Researcher: The target is a DUF6916 domain-containing protein from Azospirillaceae.

Target sequence: MLDIVTRDMFFPHLDKKWVLEDGGGGYLELTLVKADPMHRTKIALVQRMPFLLIFRGPSDKIANEGTYNLSHPIVGTIEGVNVVPTMDLMDPDYPGARYYQVIFC

Starting antibody Fv, numbered sequentially along each chain: VH: QVKLQQSGAEFVKAGASVKLSCKTSGYTYTTVYIHWVKQSPGQGLEWIGEIILSSGKTNYNQKFKGKATLTVDKSSSTAYMHLNSLTSEDSAVYYCTSISAAYSSWGQGTTVTVSS VL: DIELTQSPLSLPVSLGDQASISCTSSQSVDSGNFSSIFHWYLQKPGQSPKLLIYTISNLASGVPDRFSGSGSGTDFTLKISRVEAADLGIYFCSQRANKILTFGGGTKLEIK

Here is the predicted structure of the unmutated complex.
Amino acid sequence: MLDIVTRDMFFPHLDKKWVLEDGGGGYLELTLVKADPMHRTKIALVQRMPFLLIFRGPSDKIANEGTYNLSHPIVGTIEGVNVVPTMDLMDPDYPGARYYQVIFC
Amino acid sequence: QVKLQQSGAEFVKAGASVKLSCKTSGYTYTTVYIHWVKQSPGQGLEWIGEIILSSGKTNYNQKFKGKATLTVDKSSSTAYMHLNSLTSEDSAVYYCTSISAAYSSWGQGTTVTVSS
Amino acid sequence: DIELTQSPLSLPVSLGDQASISCTSSQSVDSGNFSSIFHWYLQKPGQSPKLLIYTISNLASGVPDRFSGSGSGTDFTLKISRVEAADLGIYFCSQRANKILTFGGGTKLEIK
């Protein structure tokens, strides 16, 4: 299901608004701040280069670890994305911001 | 974006049933929530229910339980709404729509006219 | 259940006027951990509804910037700075929360 999602779907939309959706009408606006390839030896039989996304979210809302739909007005909606809270990037322009990681293996 | 194409107009007698279709396209990895919405002449929009195209899981407005049944055919990417025991109050335009936080797509609507 | 109340029900205008449409929800969009989806639609005569403003204040693709949306909690406003003929029709607010989708009763924007 997620195995043909690639980093190139996200990279053109760095610093753009993305939306996390719970499926019942709840949403959380996030900013994509990193879309990095995962630096490890590529195994010739893997179908996709692994990559990491980091999103910045507001300080007053919390997405718990779980499975969500990830939406962008141009890219569309990617269902079943595992989202994990991660450490603060300590950006002085965004004090108290909450960060989330998504890994595609 | 999700594209929605609805079946043609229906002209049916009271007491009959009708099955409306909503064919979806224009997406690859998006789970599509298909909502069905009723609009009677000169009236607002009434939500009937939703169905998840990938799983067939449904959720209904209580008012329409027993009237409407939502189904999907995943192989053809088509959602269906079955309306039973039709009366003149069921004469309306019925829309399918896909709604997310970042976009909304609507079918063109299917007019159902119920004659006594 | 969520109830959306629009006002006014009919809004007669002259072309070039400002217009303001209100929608009040019985359930705050911020009552849960996530915000609930709140959209505005325009339905022109003989057409299906089309998304105008998503998530309170974001203009949908192709919508001119004379439209704006604002609000928080339970109270929301759509504004048109200069009404044009293409803006005439029925405006609906909507909210989706707890797997329920609700529409406001509609506001008809029409020429005086």

Modeller: All structures and binding changes here are computed predictions, unconfirmed by measurement.

Researcher: With H: and L: marking the antibody's heavy and light chains, and target residues unprefixed, would you keep L:K99G or drop it?

Modeller: Either way; predicted binding doesn't shift, so the starting design stays. This CDR-L3 position hydrogen-bonds to G24 backbone to backbone, which glycine can do too.

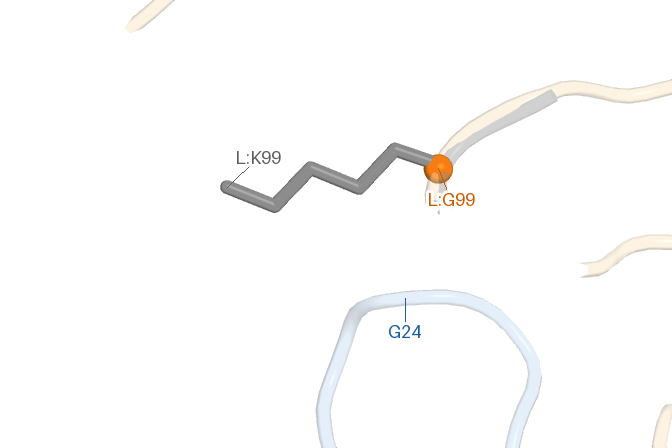
L:K99G near G24, with the old side chain gray, the new one orange and target residues blue. Here and below, any dashes link polar atoms that lie close in one sampled model; the text follows the consensus of the predictions, so the two can differ.

Researcher: Does H:Y33N bind better or worse than the best design so far?

Modeller: Neither; the prediction is about the same. The CDR-H1 tyrosine rests against G23 and hydrogen-bonds to its backbone, while asparagine makes no lasting contact. Those interactions seem dispensable.

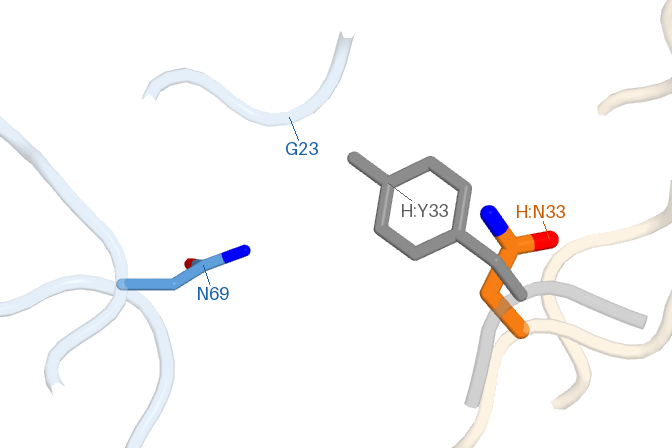
H:Y33N near G23 and N69.

Researcher: How do you rate H:Y33F, H:S100R and H:Y103K together?

Modeller: Very harmful, the prediction says, so we drop them. Originally H:Y33 binds G23, while in CDR-H3, H:S100 grazes E21 and T77, and H:Y103 grazes T77. The variant cannot be placed reliably on the target, so contacts can't show which replacement is responsible.

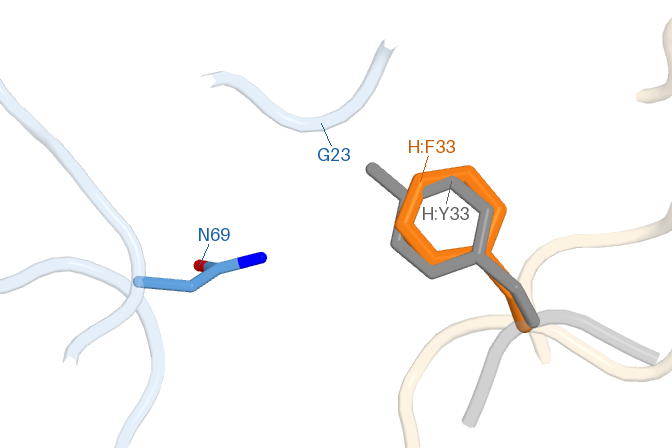
H:Y33F near G23 and N69, with the variant laid onto the earlier design's pose.

Researcher: Do H:T28I and H:T30V make the binder stick better?

Modeller: No, predicted binding stays roughly where it was. In CDR-H1, H:28 only brushes I4 with either residue. Valine at H:30 lacks the hydroxyl that bonds to the T77 backbone, but lies against G76 and T77, perhaps compensating.

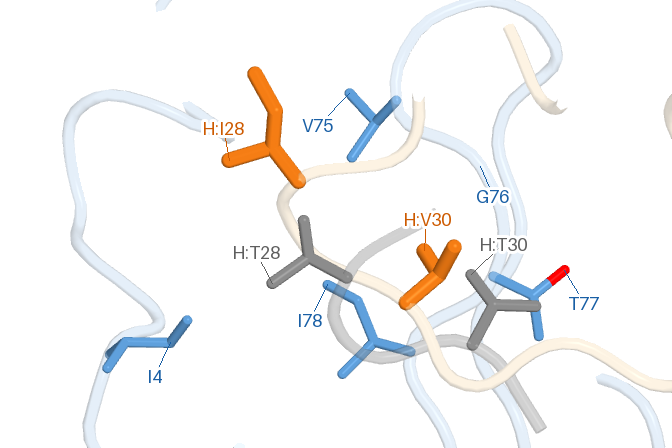
H:T30V and H:T28I near I4, G76 and T77.

Researcher: Does L:T55V lose or gain affinity?

Modeller: Neither, as modelled. Threonine and valine have similar shapes, and both sit against Y27 from CDR-L2. A new contact between L:Y54 and P73 brings no clear benefit.

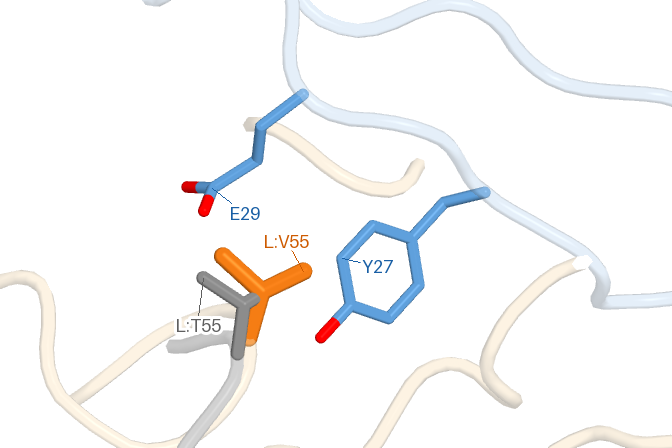
L:T55V near Y27 and E29.

Researcher: Would you expect L:I37T to loosen the hold?

Modeller: No, it is predicted to tighten it, making this the best design so far. The CDR-L1 isoleucine packs against G25 and Y27. Threonine gives that up, keeps the backbone hydrogen bond with G25 and adds one from its hydroxyl to G25's backbone. Nearby, L:S35 gains a hydrogen bond to K61. A small polar side chain probably suits the exposed backbone of this glycine-rich loop.

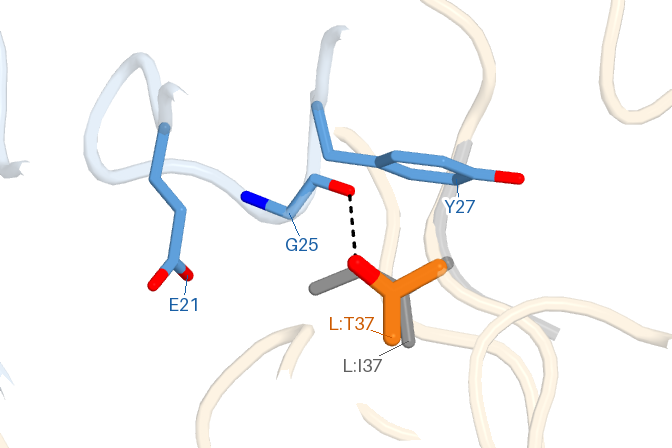
L:I37T near E21, G25 and Y27.

Researcher: With L:T37 in place, would you keep L:S35N?

Modeller: Drop it; predicted binding suffers. Asparagine preserves the backbone pairing and packing with Y27 but loses serine's hydrogen bond to K61. That may be the cost in this design, since a polar side chain needs the right geometry to reach its partner.

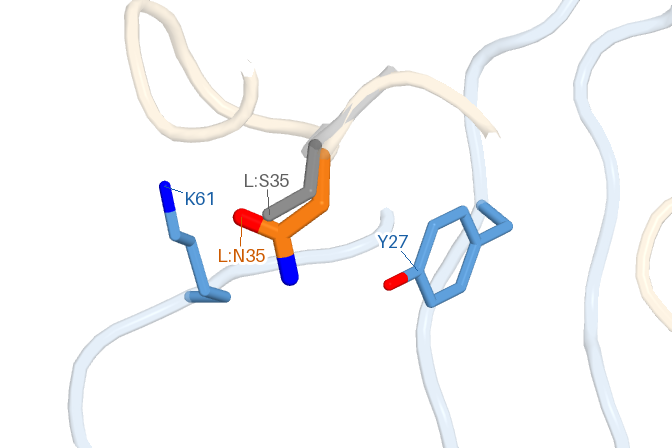
L:S35N near Y27 and K61.

Researcher: Is H:A102T with L:S36N better or worse?

Modeller: About the same in the prediction, so neither is kept. Threonine in CDR-H3 meets V19, S71, H72 and P73, just as alanine does. In CDR-L1, L:36 stays at the margin of G25 and Y27. Elsewhere, H:Y103 loses a hydrogen bond to T77.

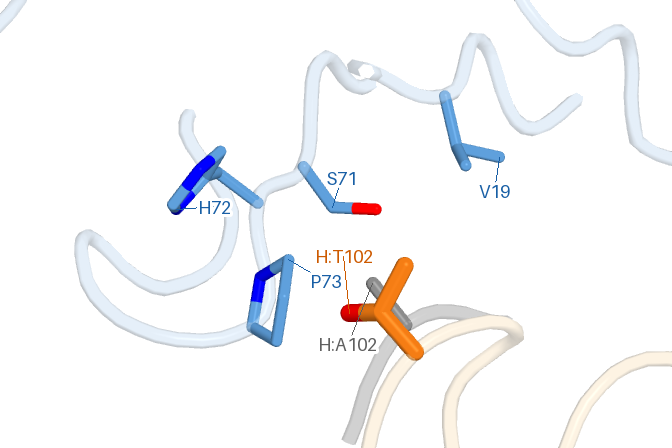
H:A102T near V19, S71, H72 and P73.

Researcher: Rate H:A102V combined with L:R96Y.

Modeller: Beneficial, by the prediction, and both carry forward. Valine keeps alanine's neighbours and may fill the space by V19 and P73 better, without threonine's polar hydroxyl. In CDR-L3, tyrosine loses arginine's hydrogen bond to the G23 backbone but still covers G24 and G25, where a flat ring could fit well. Neither replacement can be credited alone. The L:S35 bond to K61 also disappears, so it isn't essential.

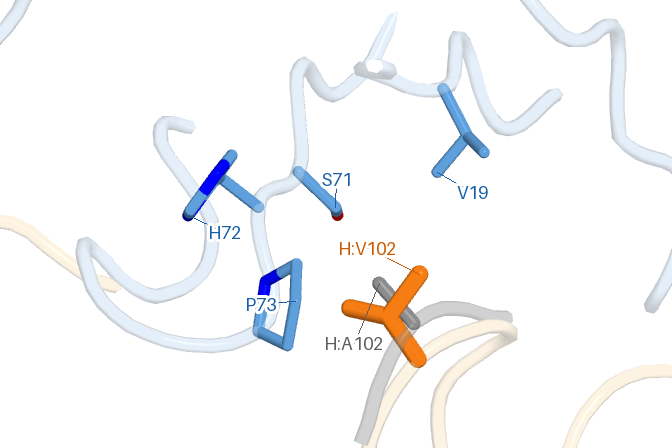
H:A102V near V19, S71, H72 and P73.

Researcher: Does L:F34W improve the binder's grip?

Modeller: No, computed binding barely moves, and phenylalanine stays. It nestles from CDR-L1 among L20, D22, G26, Y27, L28, A63 and Y68. Tryptophan keeps those, reaches E21 and hydrogen-bonds to the I62 backbone. However, L:N33 loses its own bond to I62 and H:Y33 its packing against G23, so the changes may cancel.

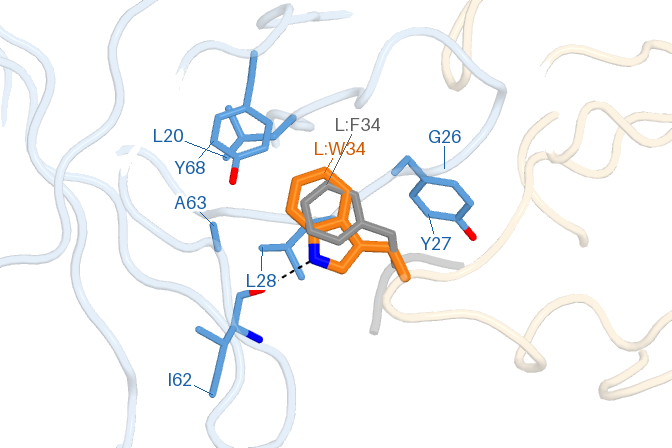
L:F34W near L20, Y27, L28, I62, A63 and Y68.

Researcher: Do H:Y29Q and L:S36T lose or gain affinity?

Modeller: Neither gain nor loss is predicted. The CDR-H1 tyrosine lies against I4, M9 and V75, whereas glutamine only skims M1 and I78. L:36 remains peripheral, and L:Y96 gains a hydrogen bond to the G23 backbone. The hydrophobic patch around I4 seems to contribute little.

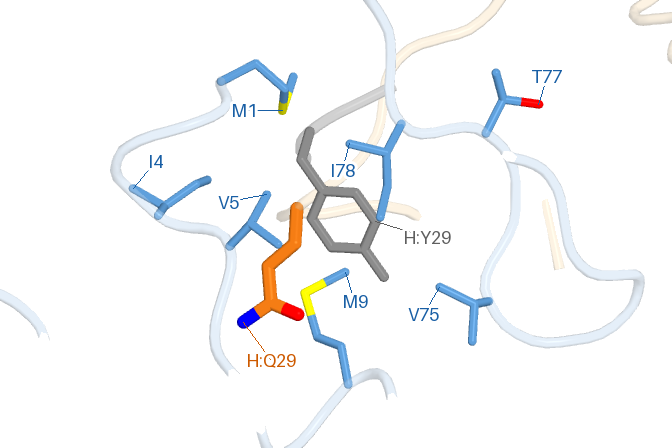
H:Y29Q near M1, I4, M9, V75 and I78.

Researcher: Would H:Y29V alone loosen the hold?

Modeller: No, the modelled hold is unchanged. Valine keeps I4 and M9 but no longer reaches V75, again suggesting that this position needs no ring.

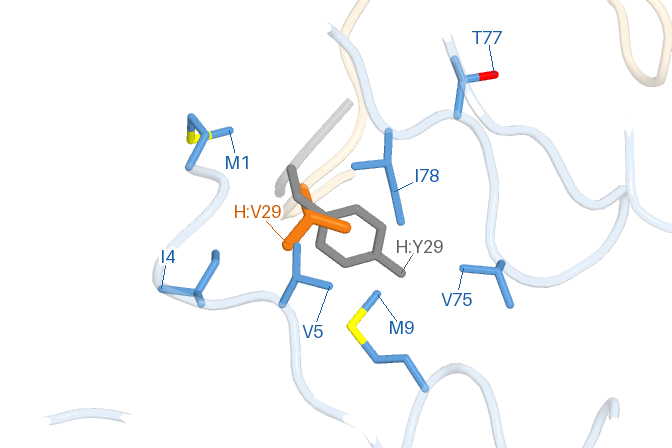
H:Y29V near I4, M9 and V75.

Researcher: Keep or drop L:F34Y?

Modeller: Drop it; binding is predicted to weaken. Tyrosine hydrogen-bonds to Y68 but loses phenylalanine's contacts with L20 and D22, and H:Y103 loses its bond to T77. The hydroxyl may keep the ring from settling into this largely hydrophobic pocket. Tryptophan, though bigger, retains those pocket contacts.

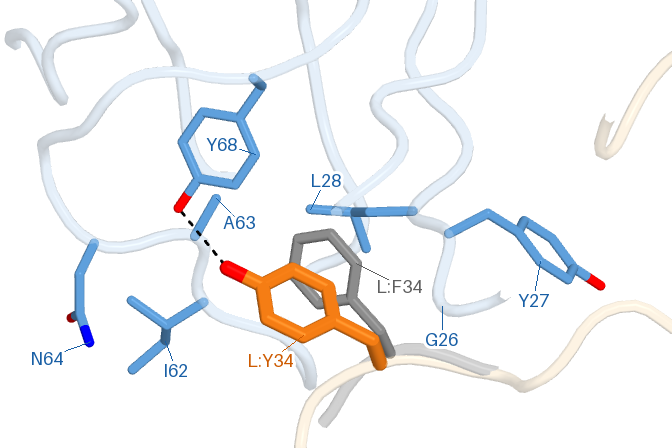
L:F34Y near Y27, L28, A63 and Y68.

Researcher: Is the combination of H:Y33G, H:Y103W and L:K99R better or worse?

Modeller: Better; predicted binding improves, and all three enter the best design so far. Glycine abandons tyrosine's contacts with G23 and N69. Tryptophan keeps the hydrogen bond to T77 and packs there instead of on G76. Arginine holds G24 as lysine does. Meanwhile, H:Y29 moves from I4 and M9 to T77 and E79, bonding to the T77 backbone, and H:T30 stops packing against T77. This rearrangement may help, but the individual contributions can't be separated.

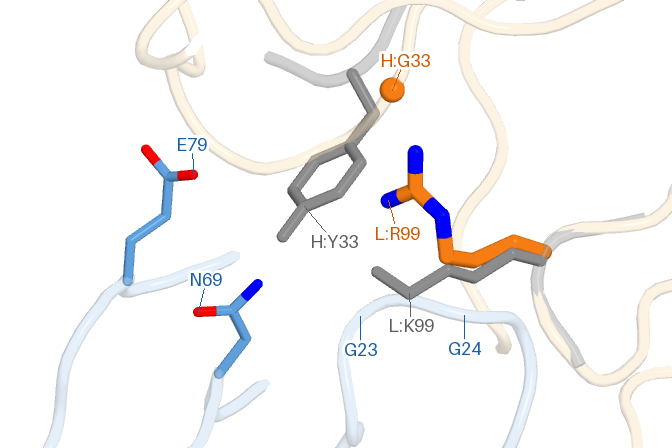
L:K99R and H:Y33G near G23, G24, N69 and E79.

Researcher: How would you rate H:V32R?

Modeller: Neutral, according to the prediction, so it isn't kept. Valine in CDR-H1 bonds to E79 through its backbone, while arginine forms salt bridges with E21 and E79. Hydrogen bonds appear elsewhere, but H:Y29 leaves T77 and E79. That loss, and the cost of stripping water from charged groups, may offset the gains.

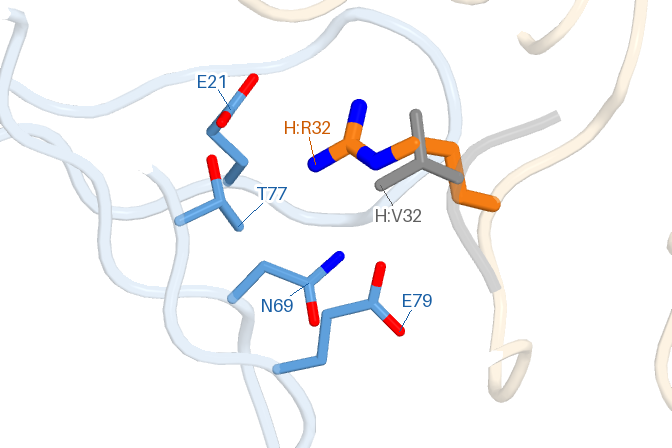
H:V32R near E21, N69, T77 and E79.

Researcher: Do H:Y29G and L:S35M make it stick better?

Modeller: No, predicted binding stays about level. Glycine loses tyrosine's hold on T77 and hardly reaches E79. Methionine keeps serine's backbone pairing and packing with Y27, and unlike in the asparagine trial, L:35 has no K61 bond to lose. Neighbouring CDR-L1 residues gain contacts with K61, I62 and L20, possibly compensating.

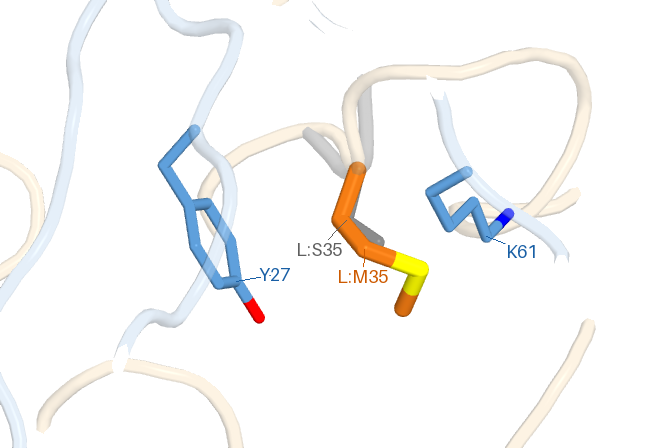
L:S35M near Y27 and K61.

Researcher: Do H:Y29H, L:D30N and L:S36G lose or gain affinity?

Modeller: Neither, in the prediction, so none is adopted. Histidine keeps E79 and exchanges T77 for M1. In CDR-L1, L:30 only grazes K61, and L:36 only grazes G25 and Y27, before and after. New contacts from L:S31 to D22 and L:F34 to L20 make no evident difference.

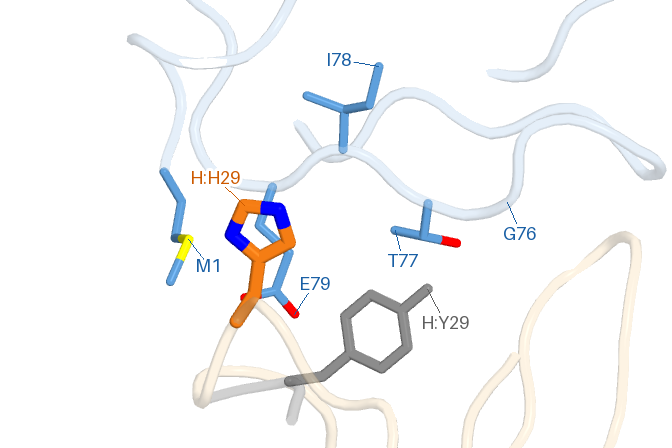
H:Y29H near M1, T77 and E79.

Researcher: Which design is best overall?

Modeller: The one carrying H:Y33G, H:A102V, H:Y103W, L:I37T, L:R96Y and L:K99R. It is predicted to bind far better than the start, with a confidently modelled interface.

Its sequence is: VH: QVKLQQSGAEFVKAGASVKLSCKTSGYTYTTVGIHWVKQSPGQGLEWIGEIILSSGKTNYNQKFKGKATLTVDKSSSTAYMHLNSLTSEDSAVYYCTSISAVWSSWGQGTTVTVSS VL: DIELTQSPLSLPVSLGDQASISCTSSQSVDSGNFSSTFHWYLQKPGQSPKLLIYTISNLASGVPDRFSGSGSGTDFTLKISRVEAADLGIYFCSQYANRILTFGGGTKLEIK

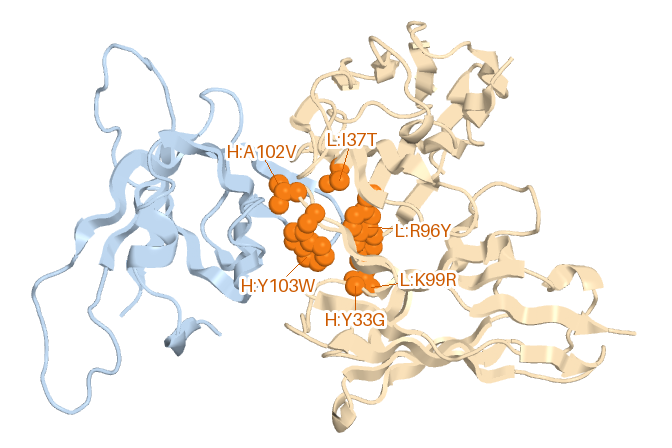
The final complex, with the target pale blue, the binder pale orange and side chains that differ from the start as orange spheres.

Researcher: What does this target want from a binder?

Modeller: The predictions favor backbone pairing along G24 to Y27, supplied by L:S35, L:T37, L:N98 and L:R99. The clearest single gain is the small hydroxyl-bearing threonine at L:37. The pocket by L28, A63 and Y68 suits phenylalanine at L:34 and tolerates tryptophan.

On the heavy chain, H:S100 and H:A101 hydrogen-bond to E21, and CDR-H1 holds E79, largely through backbone. The predictions also favor a compact hydrophobic valine at H:102 paired with tyrosine at L:96, and tryptophan at H:103 against T77 alongside H:G33 and L:R99, though only as combinations.

They argue against tyrosine at L:34, asparagine at L:35, and H:Y33F, H:S100R and H:Y103K together. H:29 and L:36 accept varied side chains, and extra salt bridges from H:32 bring no predicted gain.